Scientist: The target is a HicB-like antitoxin protein from Bacillota: MKKDCYVYPAIFTYEDDGISVEFPDLPGCLTCADTTEEAIKMAKEALGLHLYGIEEENETLPVASNIRDLSLEKNQIPILIDIEF

The starting binder is a nanobody, numbered sequentially rather than by an antibody scheme: EVQLLESGGGEVQPGGSLRLSCAASGFTLSDYYMSWYRQAPGKQREWVSTIIGKGSTSYAESVKGRFTISRDNAKNTLYLQMSSLRAEDTAVYYCAKTEDDRDGAFSINTPLQYWGQGTLVTVKP

This is the structural model for those sequences.
């Protein structure tokens, strides 16, 4: 049973001094890094922390947005981030 | 030795403005993700804003466009500029520090290591 596998889109914002990551469906789930590879790793950690907290409180997980529906600026790239518990 | 001291709260009319301050001691504020939270009477504490990276900011949808988080690294102080205040903004406001340094992962669901005592903002009807 794979009910503990979750996928959410993250928005990566590229700036001169690094990369900021936020999840449109998960307000307050954030990270940053200097490279895309590191940003993906940190996004998985932030997602895990966030979802663990929701499940600890027996709350319903938000429905993930469709990546096609995201509104993005020129310096933003959407990346699907997955985790398993 | 970590201390967070909020100030700047008070009573204000709808549409008014306030600036909250959080003086930090015992750590270098710019090394951490720093946040504002608020708790209205009878409600759970809710995330308001976080300053991340080298000054990048993020906001709860309910305050976006009205509140601005900032910091003054020389004074080791975090700020929340609030404008266009509404009755639903009435709450005790807390600044908060996470355990992670500024390059770590942040979630509003992660237990925060340190909270201030809070400063009350009342928006009169």
């Amino acid at each position: 049973m794979k009910k503990d596998c979750y996928v959410y889109p993250a928005i990566f914002t590229y700036e001169d001094d690094g990369i900021s990551v936020e999840f449109p469906d998960l307000p307050g789930c954030l990270t940053c890094a200097d490279t895309t590879e590191e940003a993906i790793k940190m996004a998985k950690e932030a997602l895990g922390l966030h979802l663990y907290g929701i499940e600890e409180e027996n709350e319903t997980l938000p429905v993930a947005s469709n990546i096609r529906d995201l509104s993005l600026e020129k310096n933003q790239i959407p990346i699907l981030i997955d985790i398993e518990f | 030795e970590v201390q967070l001291l909020e100030s700047g709260g008070g009573e204000v009319q709808p549409g008014g403005s306030l600036r909250l301050s959080c003086a930090a001691s015992g750590f270098t504020l710019s090394d951490y993700y720093m946040s504002w939270y608020r708790q209205a009477p009878g409600k759970q504490r809710e995330w308001v804003s976080t300053i991340i990276g080298k000054g990048s900011t993020s906001y709860a949808e309910s305050v976006k466009g009205r509140f601005t988080i900032s910091r003054d690294n020389a004074k080791n102080t975090l700020y929340l500029q609030m404008s266009s205040l509404r009755a639903e903004d009435t709450a005790v406001y807390y600044c908060a520090k996470t355990e992670d340094d500024r390059d770590g992962a942040f979630s509003i669901n992660t237990p925060l290591q340190y909270w201030g005592q809070g400063t009350l903002v009342t928006v009169k009807p």

Where do they meet?

Colleague: The binder's CDR2 covers the target strand around Leu30. CDR3 pairs with that strand's backbone and reaches the target helix bearing His50. All structures and binding outcomes here are computer predictions, not measurements.

Scientist: In CDR3, Ala105 rests against target Glu45 and Ala46. How does Ala105 to Phe affect the bound state?

Colleague: It is predicted to be essentially unaltered, so the parent, our best design so far, stays. The ring adds target Thr31 and Leu49 without evident benefit.

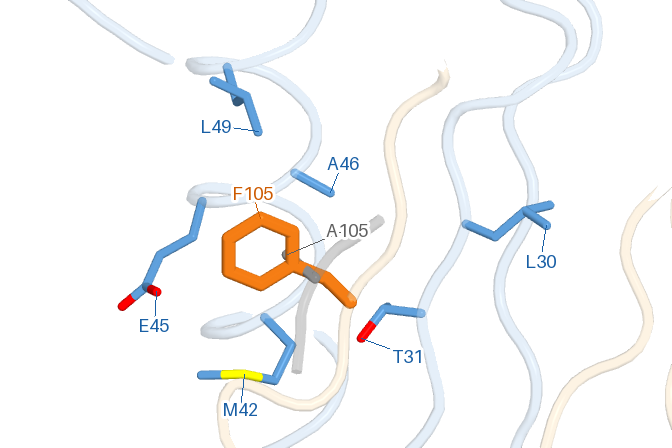
Ala105 to Phe (old side chain gray, new orange), with target Thr31, Glu45, Ala46 and Leu49 in blue. Dashes in these pictures mark polar contacts in a single prediction; some don't hold up in repeat predictions, and the text doesn't count them.

Scientist: CDR3's Asp103 grazes target Thr31, Cys32 and Met42, while Asn109 touches target Gly53 and hydrogen-bonds to His50's backbone. How does Asp103 to Gly with Asn109 to Arg fare?

Colleague: Better, by prediction, and it becomes the parent. Arginine lies along the target helix and forms salt bridges with Glu57 and Glu59. That probably helps, though neither substitution is tested alone.

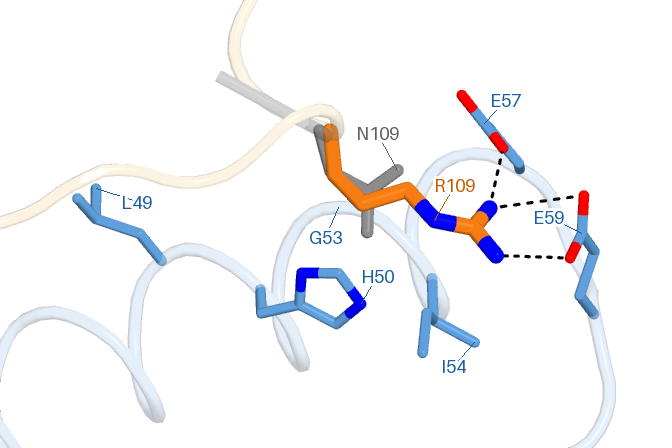
Asn109 to Arg, with target His50, Glu57 and Glu59.

Scientist: CDR2's Lys54 touches target Asp17 and pairs with Asp34; binder Gly103 skims target Thr31 and Met42. Do Lys54 to Glu and Gly103 to Ile affect binding?

Colleague: They don't appear to in the model, so the parent stays. The salt bridge disappears and Ile103 finds no steady partner, suggesting that bridge is dispensable.

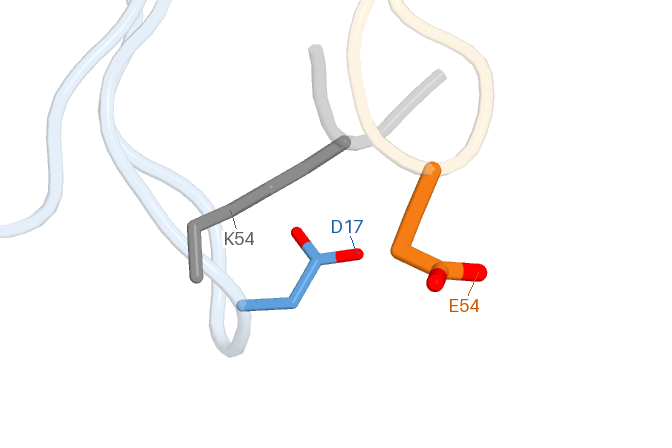
Lys54 to Glu near target Asp17, with the old binder overlaid on the new pose.

Scientist: CDR2's Ile52 touches target Leu30, and Arg109 holds its salt bridges. What do Ile52 to Phe and Arg109 to Ile do to the complex?

Colleague: They are predicted to destabilise it greatly. Phe52 adds target Thr31 and Cys32; Ile109 keeps the helix packing but loses the bridges. Lost charge or the bulky ring could be responsible.

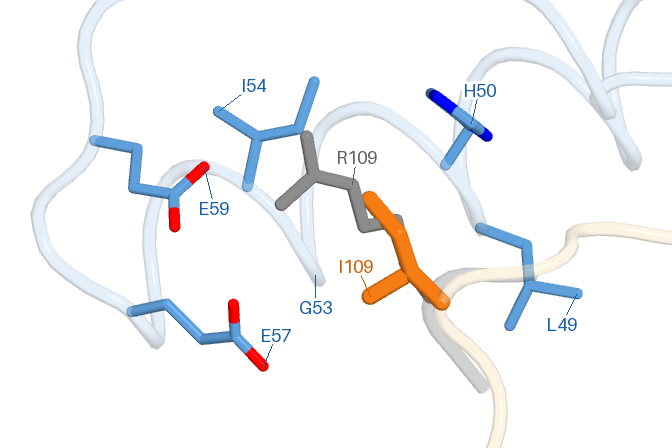
Arg109 to Ile, with target His50, Glu57 and Glu59.

Scientist: CDR3's Phe106 lies against target Gly28 and Leu30, bonding backbone to backbone with the latter. How does Phe106 to Gly fare?

Colleague: Far worse, in the prediction. The backbone bond survives but the packing vanishes, so the ring itself seems important.

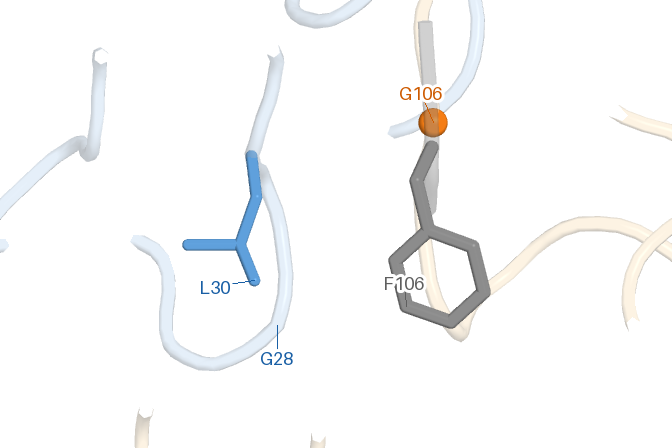
Phe106 to Gly, with target Gly28 and Leu30.

Scientist: Binder Gly104's backbone hydrogen-bonds to target Thr31, and Ala105 meets target Glu45 and Ala46. Do Gly104 to Tyr and Ala105 to His affect binding?

Colleague: They seem to: predicted binding weakens. The pair gains a backbone bond to target Cys32 and packing against Met42 and Leu49, so the contacts don't explain the decline.

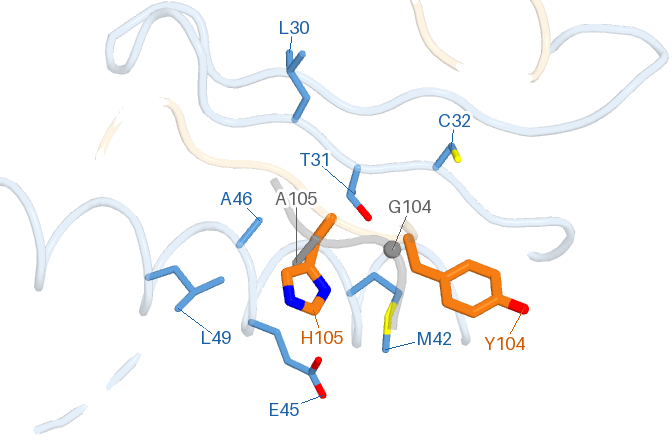
Gly104 to Tyr and Ala105 to His, with target Cys32, Met42 and Leu49.

Scientist: Binder Gly104 and Phe106 both hold the target strand. What is the impact of Gly104 to Phe with Phe106 to Asn?

Colleague: The modelled complex is strongly destabilised. No reliable pose emerges, so contacts can't be read, though losing the ring at 106 is a plausible cause.

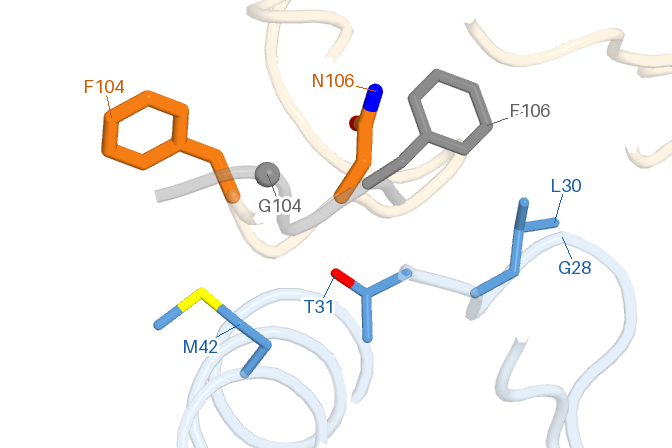
Gly104 to Phe and Phe106 to Asn, with target Gly28, Leu30, Thr31 and Met42.

Scientist: CDR2's Ser58 touches target Leu30; CDR3's Ser107 meets target Leu49 and hydrogen-bonds to His50. How does Ser58 to Arg with Ser107 to Gly compare?

Colleague: It is predicted to fare much worse. Arg58 gains a salt bridge to target Glu22, but Gly107 lets go of the helix, which may outweigh that.

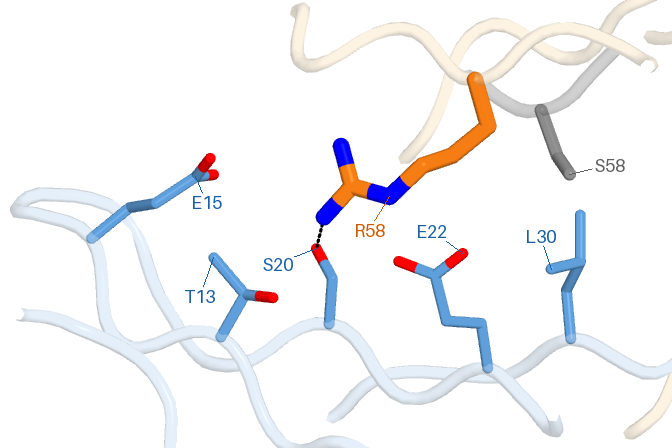
Ser58 to Arg, with target Ser20, Glu22 and Leu30.

Scientist: Binder Ile52 sits against target Leu30. Tell me whether Ile52 to Met affects binding.

Colleague: Predicted binding improves greatly, and this mutant becomes the parent. Methionine keeps Leu30 and reaches target Cys32, which binder Lys54 now touches too. A flexible, unbranched hydrophobic chain probably fits this surface better.

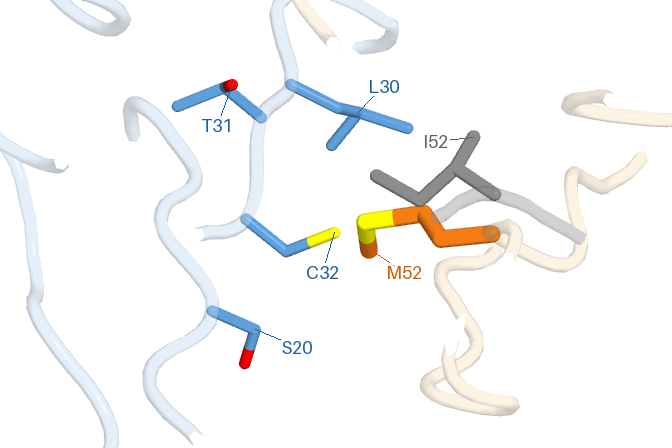
Ile52 to Met, with target Leu30 and Cys32.

Scientist: Met52 now spans target Leu30 and Cys32, while CDR3's Arg102 brushes target Glu45 and Leu49. How do Met52 to Gln and Arg102 to His affect the bound state?

Colleague: It is destabilised in the model. Gln52 loses Leu30, and His102 makes no lasting contact. Glutamine may be too polar for this patch, though either substitution could contribute.

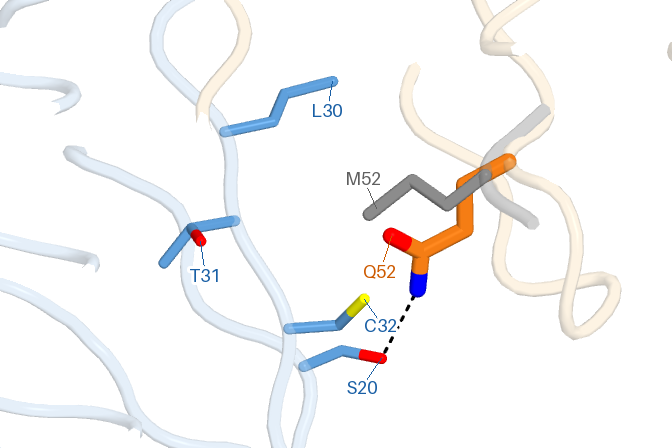
Met52 to Gln, with target Leu30 and Cys32.

Scientist: Binder Phe106 covers target Gly28 and Leu30, and CDR3's Ile108 touches target Gly28 and His50. How does Phe106 to Ile with Ile108 to Val fare?

Colleague: Far worse, as computed. Both backbone bonds persist, but Ile106 loses Gly28, Val108 loses His50, and binder Met52 leaves Leu30. The smaller side chains probably underfill the site.

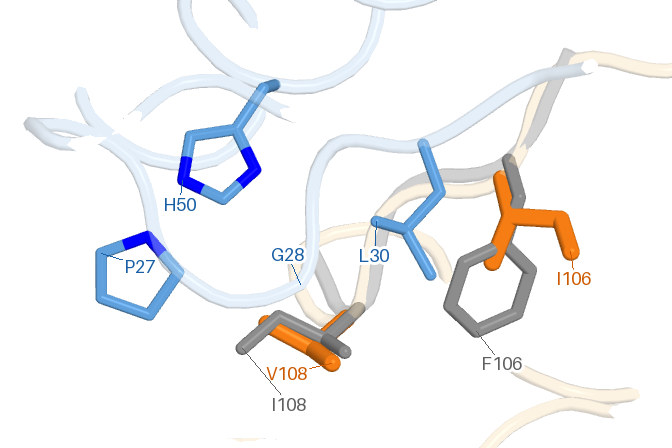
Phe106 to Ile and Ile108 to Val, with target Gly28, Leu30 and His50.

Scientist: Neither Gly53 in CDR2 nor Pro111 in CDR3 steadily touches the target. Do Gly53 to Ser and Pro111 to Ala matter?

Colleague: They seem to: predicted binding improves, and both join the parent. Ser53 only grazes target Cys32, Ala111 has no stable contact, and binder Phe106 loses target Gly28. The contacts don't explain the gain; loop shape might.

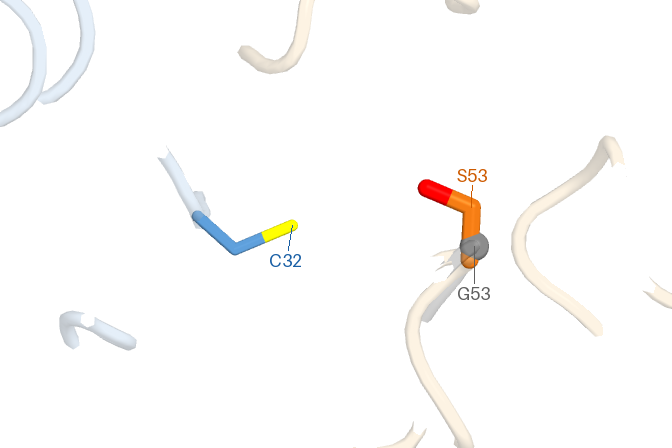
Binder Gly53 to Ser, with target Cys32.

Scientist: Binder Met52 now touches target Ser20 and Leu30 through Cys32, while Gly104 bonds to target Thr31. What is the impact of Met52 to Leu with Gly104 to Pro?

Colleague: The predicted complex is greatly destabilised. Leu52 loses Ser20 and Thr31, and binder Tyr33 loses its hydrogen bond to Cys32. Pro104 keeps its bond, but its rigidity may strain the loop, or leucine may fit poorly.

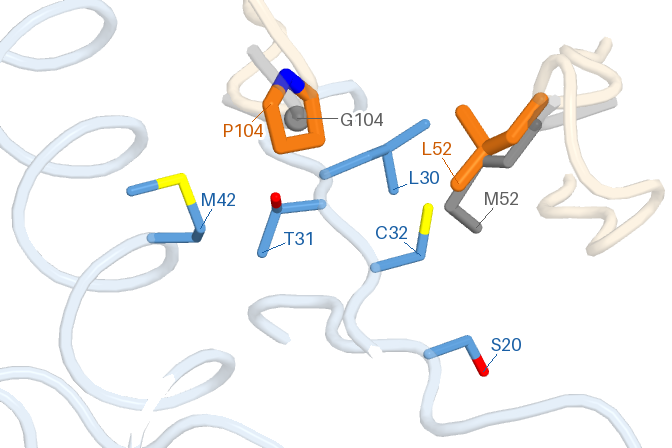
Met52 to Leu and Gly104 to Pro, with target Ser20, Leu30, Thr31 and Cys32.

Scientist: Binder Ser107 nestles against target Leu49 and His50, hydrogen-bonding to the histidine. How does Ser107 to Gln fare?

Colleague: Much worse, the model predicts. Packing remains but the hydrogen bond goes, suggesting that serine's short reach places its hydroxyl just where His50 can use it.

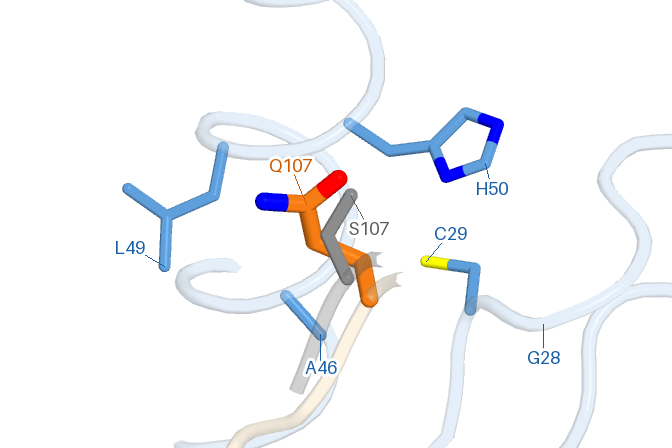
Ser107 to Gln, with target Leu49 and His50.

Scientist: Binder Lys54 touches target Cys32 and Ala33 and pairs with Asp34; Phe106 holds target Leu30. Do Lys54 to Tyr and Phe106 to Leu affect binding?

Colleague: Predicted binding weakens sharply. Tyr54 trades the salt bridge for a hydrogen bond, and Leu106 keeps Leu30 while binder Met52 loses it. Since that bridge seemed dispensable earlier, I suspect the missing ring at 106, without proof.

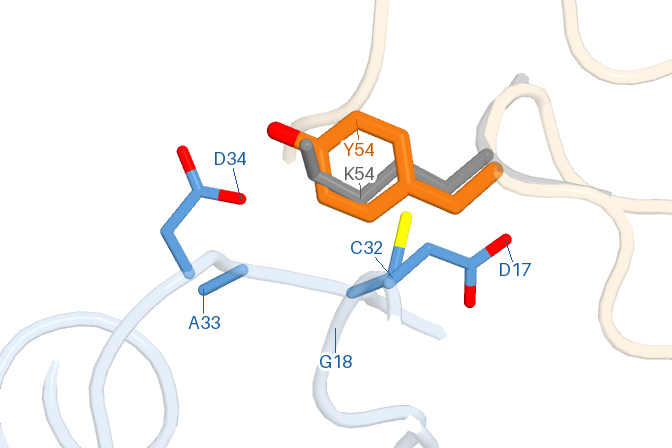
Lys54 to Tyr, with target Cys32, Ala33 and Asp34.

Scientist: Binder Ser58 touches target Leu30 and hydrogen-bonds to Glu22. What does Ser58 to His do to the bound state?

Colleague: It is predicted to destabilise it. Histidine keeps both contacts, but binder Tyr33, Met52 and Lys54 each lose an interaction. The larger ring may nudge them out of place.

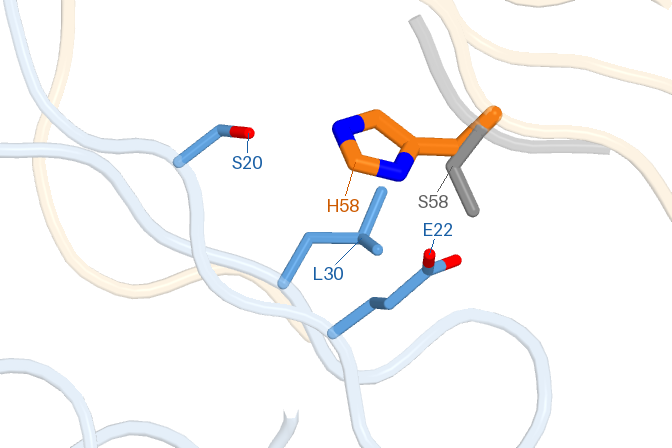
Ser58 to His, with target Ser20, Glu22 and Leu30.

Scientist: Which design ranks highest overall?

Colleague: The one carrying Ile52 to Met, Gly53 to Ser, Asp103 to Gly, Asn109 to Arg and Pro111 to Ala. It has a confidently modelled interface and is predicted to bind far better than the start: EVQLLESGGGEVQPGGSLRLSCAASGFTLSDYYMSWYRQAPGKQREWVSTIMSKGSTSYAESVKGRFTISRDNAKNTLYLQMSSLRAEDTAVYYCAKTEDDRGGAFSIRTALQYWGQGTLVTVKP

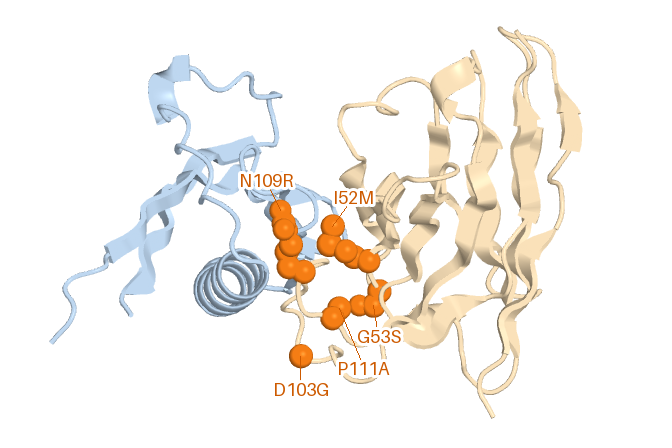
The final complex, with the target pale blue, the binder pale orange and substituted side chains as orange spheres.

Scientist: So what does this target want from a binder?

Colleague: The predictions favor a CDR3 whose backbone bonds to target Gly28, Leu30 and Thr31. It should carry an aromatic Phe106 over target Leu30, a small hydroxyl-bearing Ser107 for target His50, and probably a positive Arg109 for target Glu57 and Glu59. In CDR2, they favor flexible, hydrophobic Met52 across the strand and a small Ser58, with binder Tyr33 and Trp47 supplying further packing.

They disfavor removing the ring at 106 or enlarging the serines at 58 and 107. Gly104 and Ile108 are best kept too, though that evidence comes only from paired substitutions. Extra contacts alone do not reliably improve predicted binding.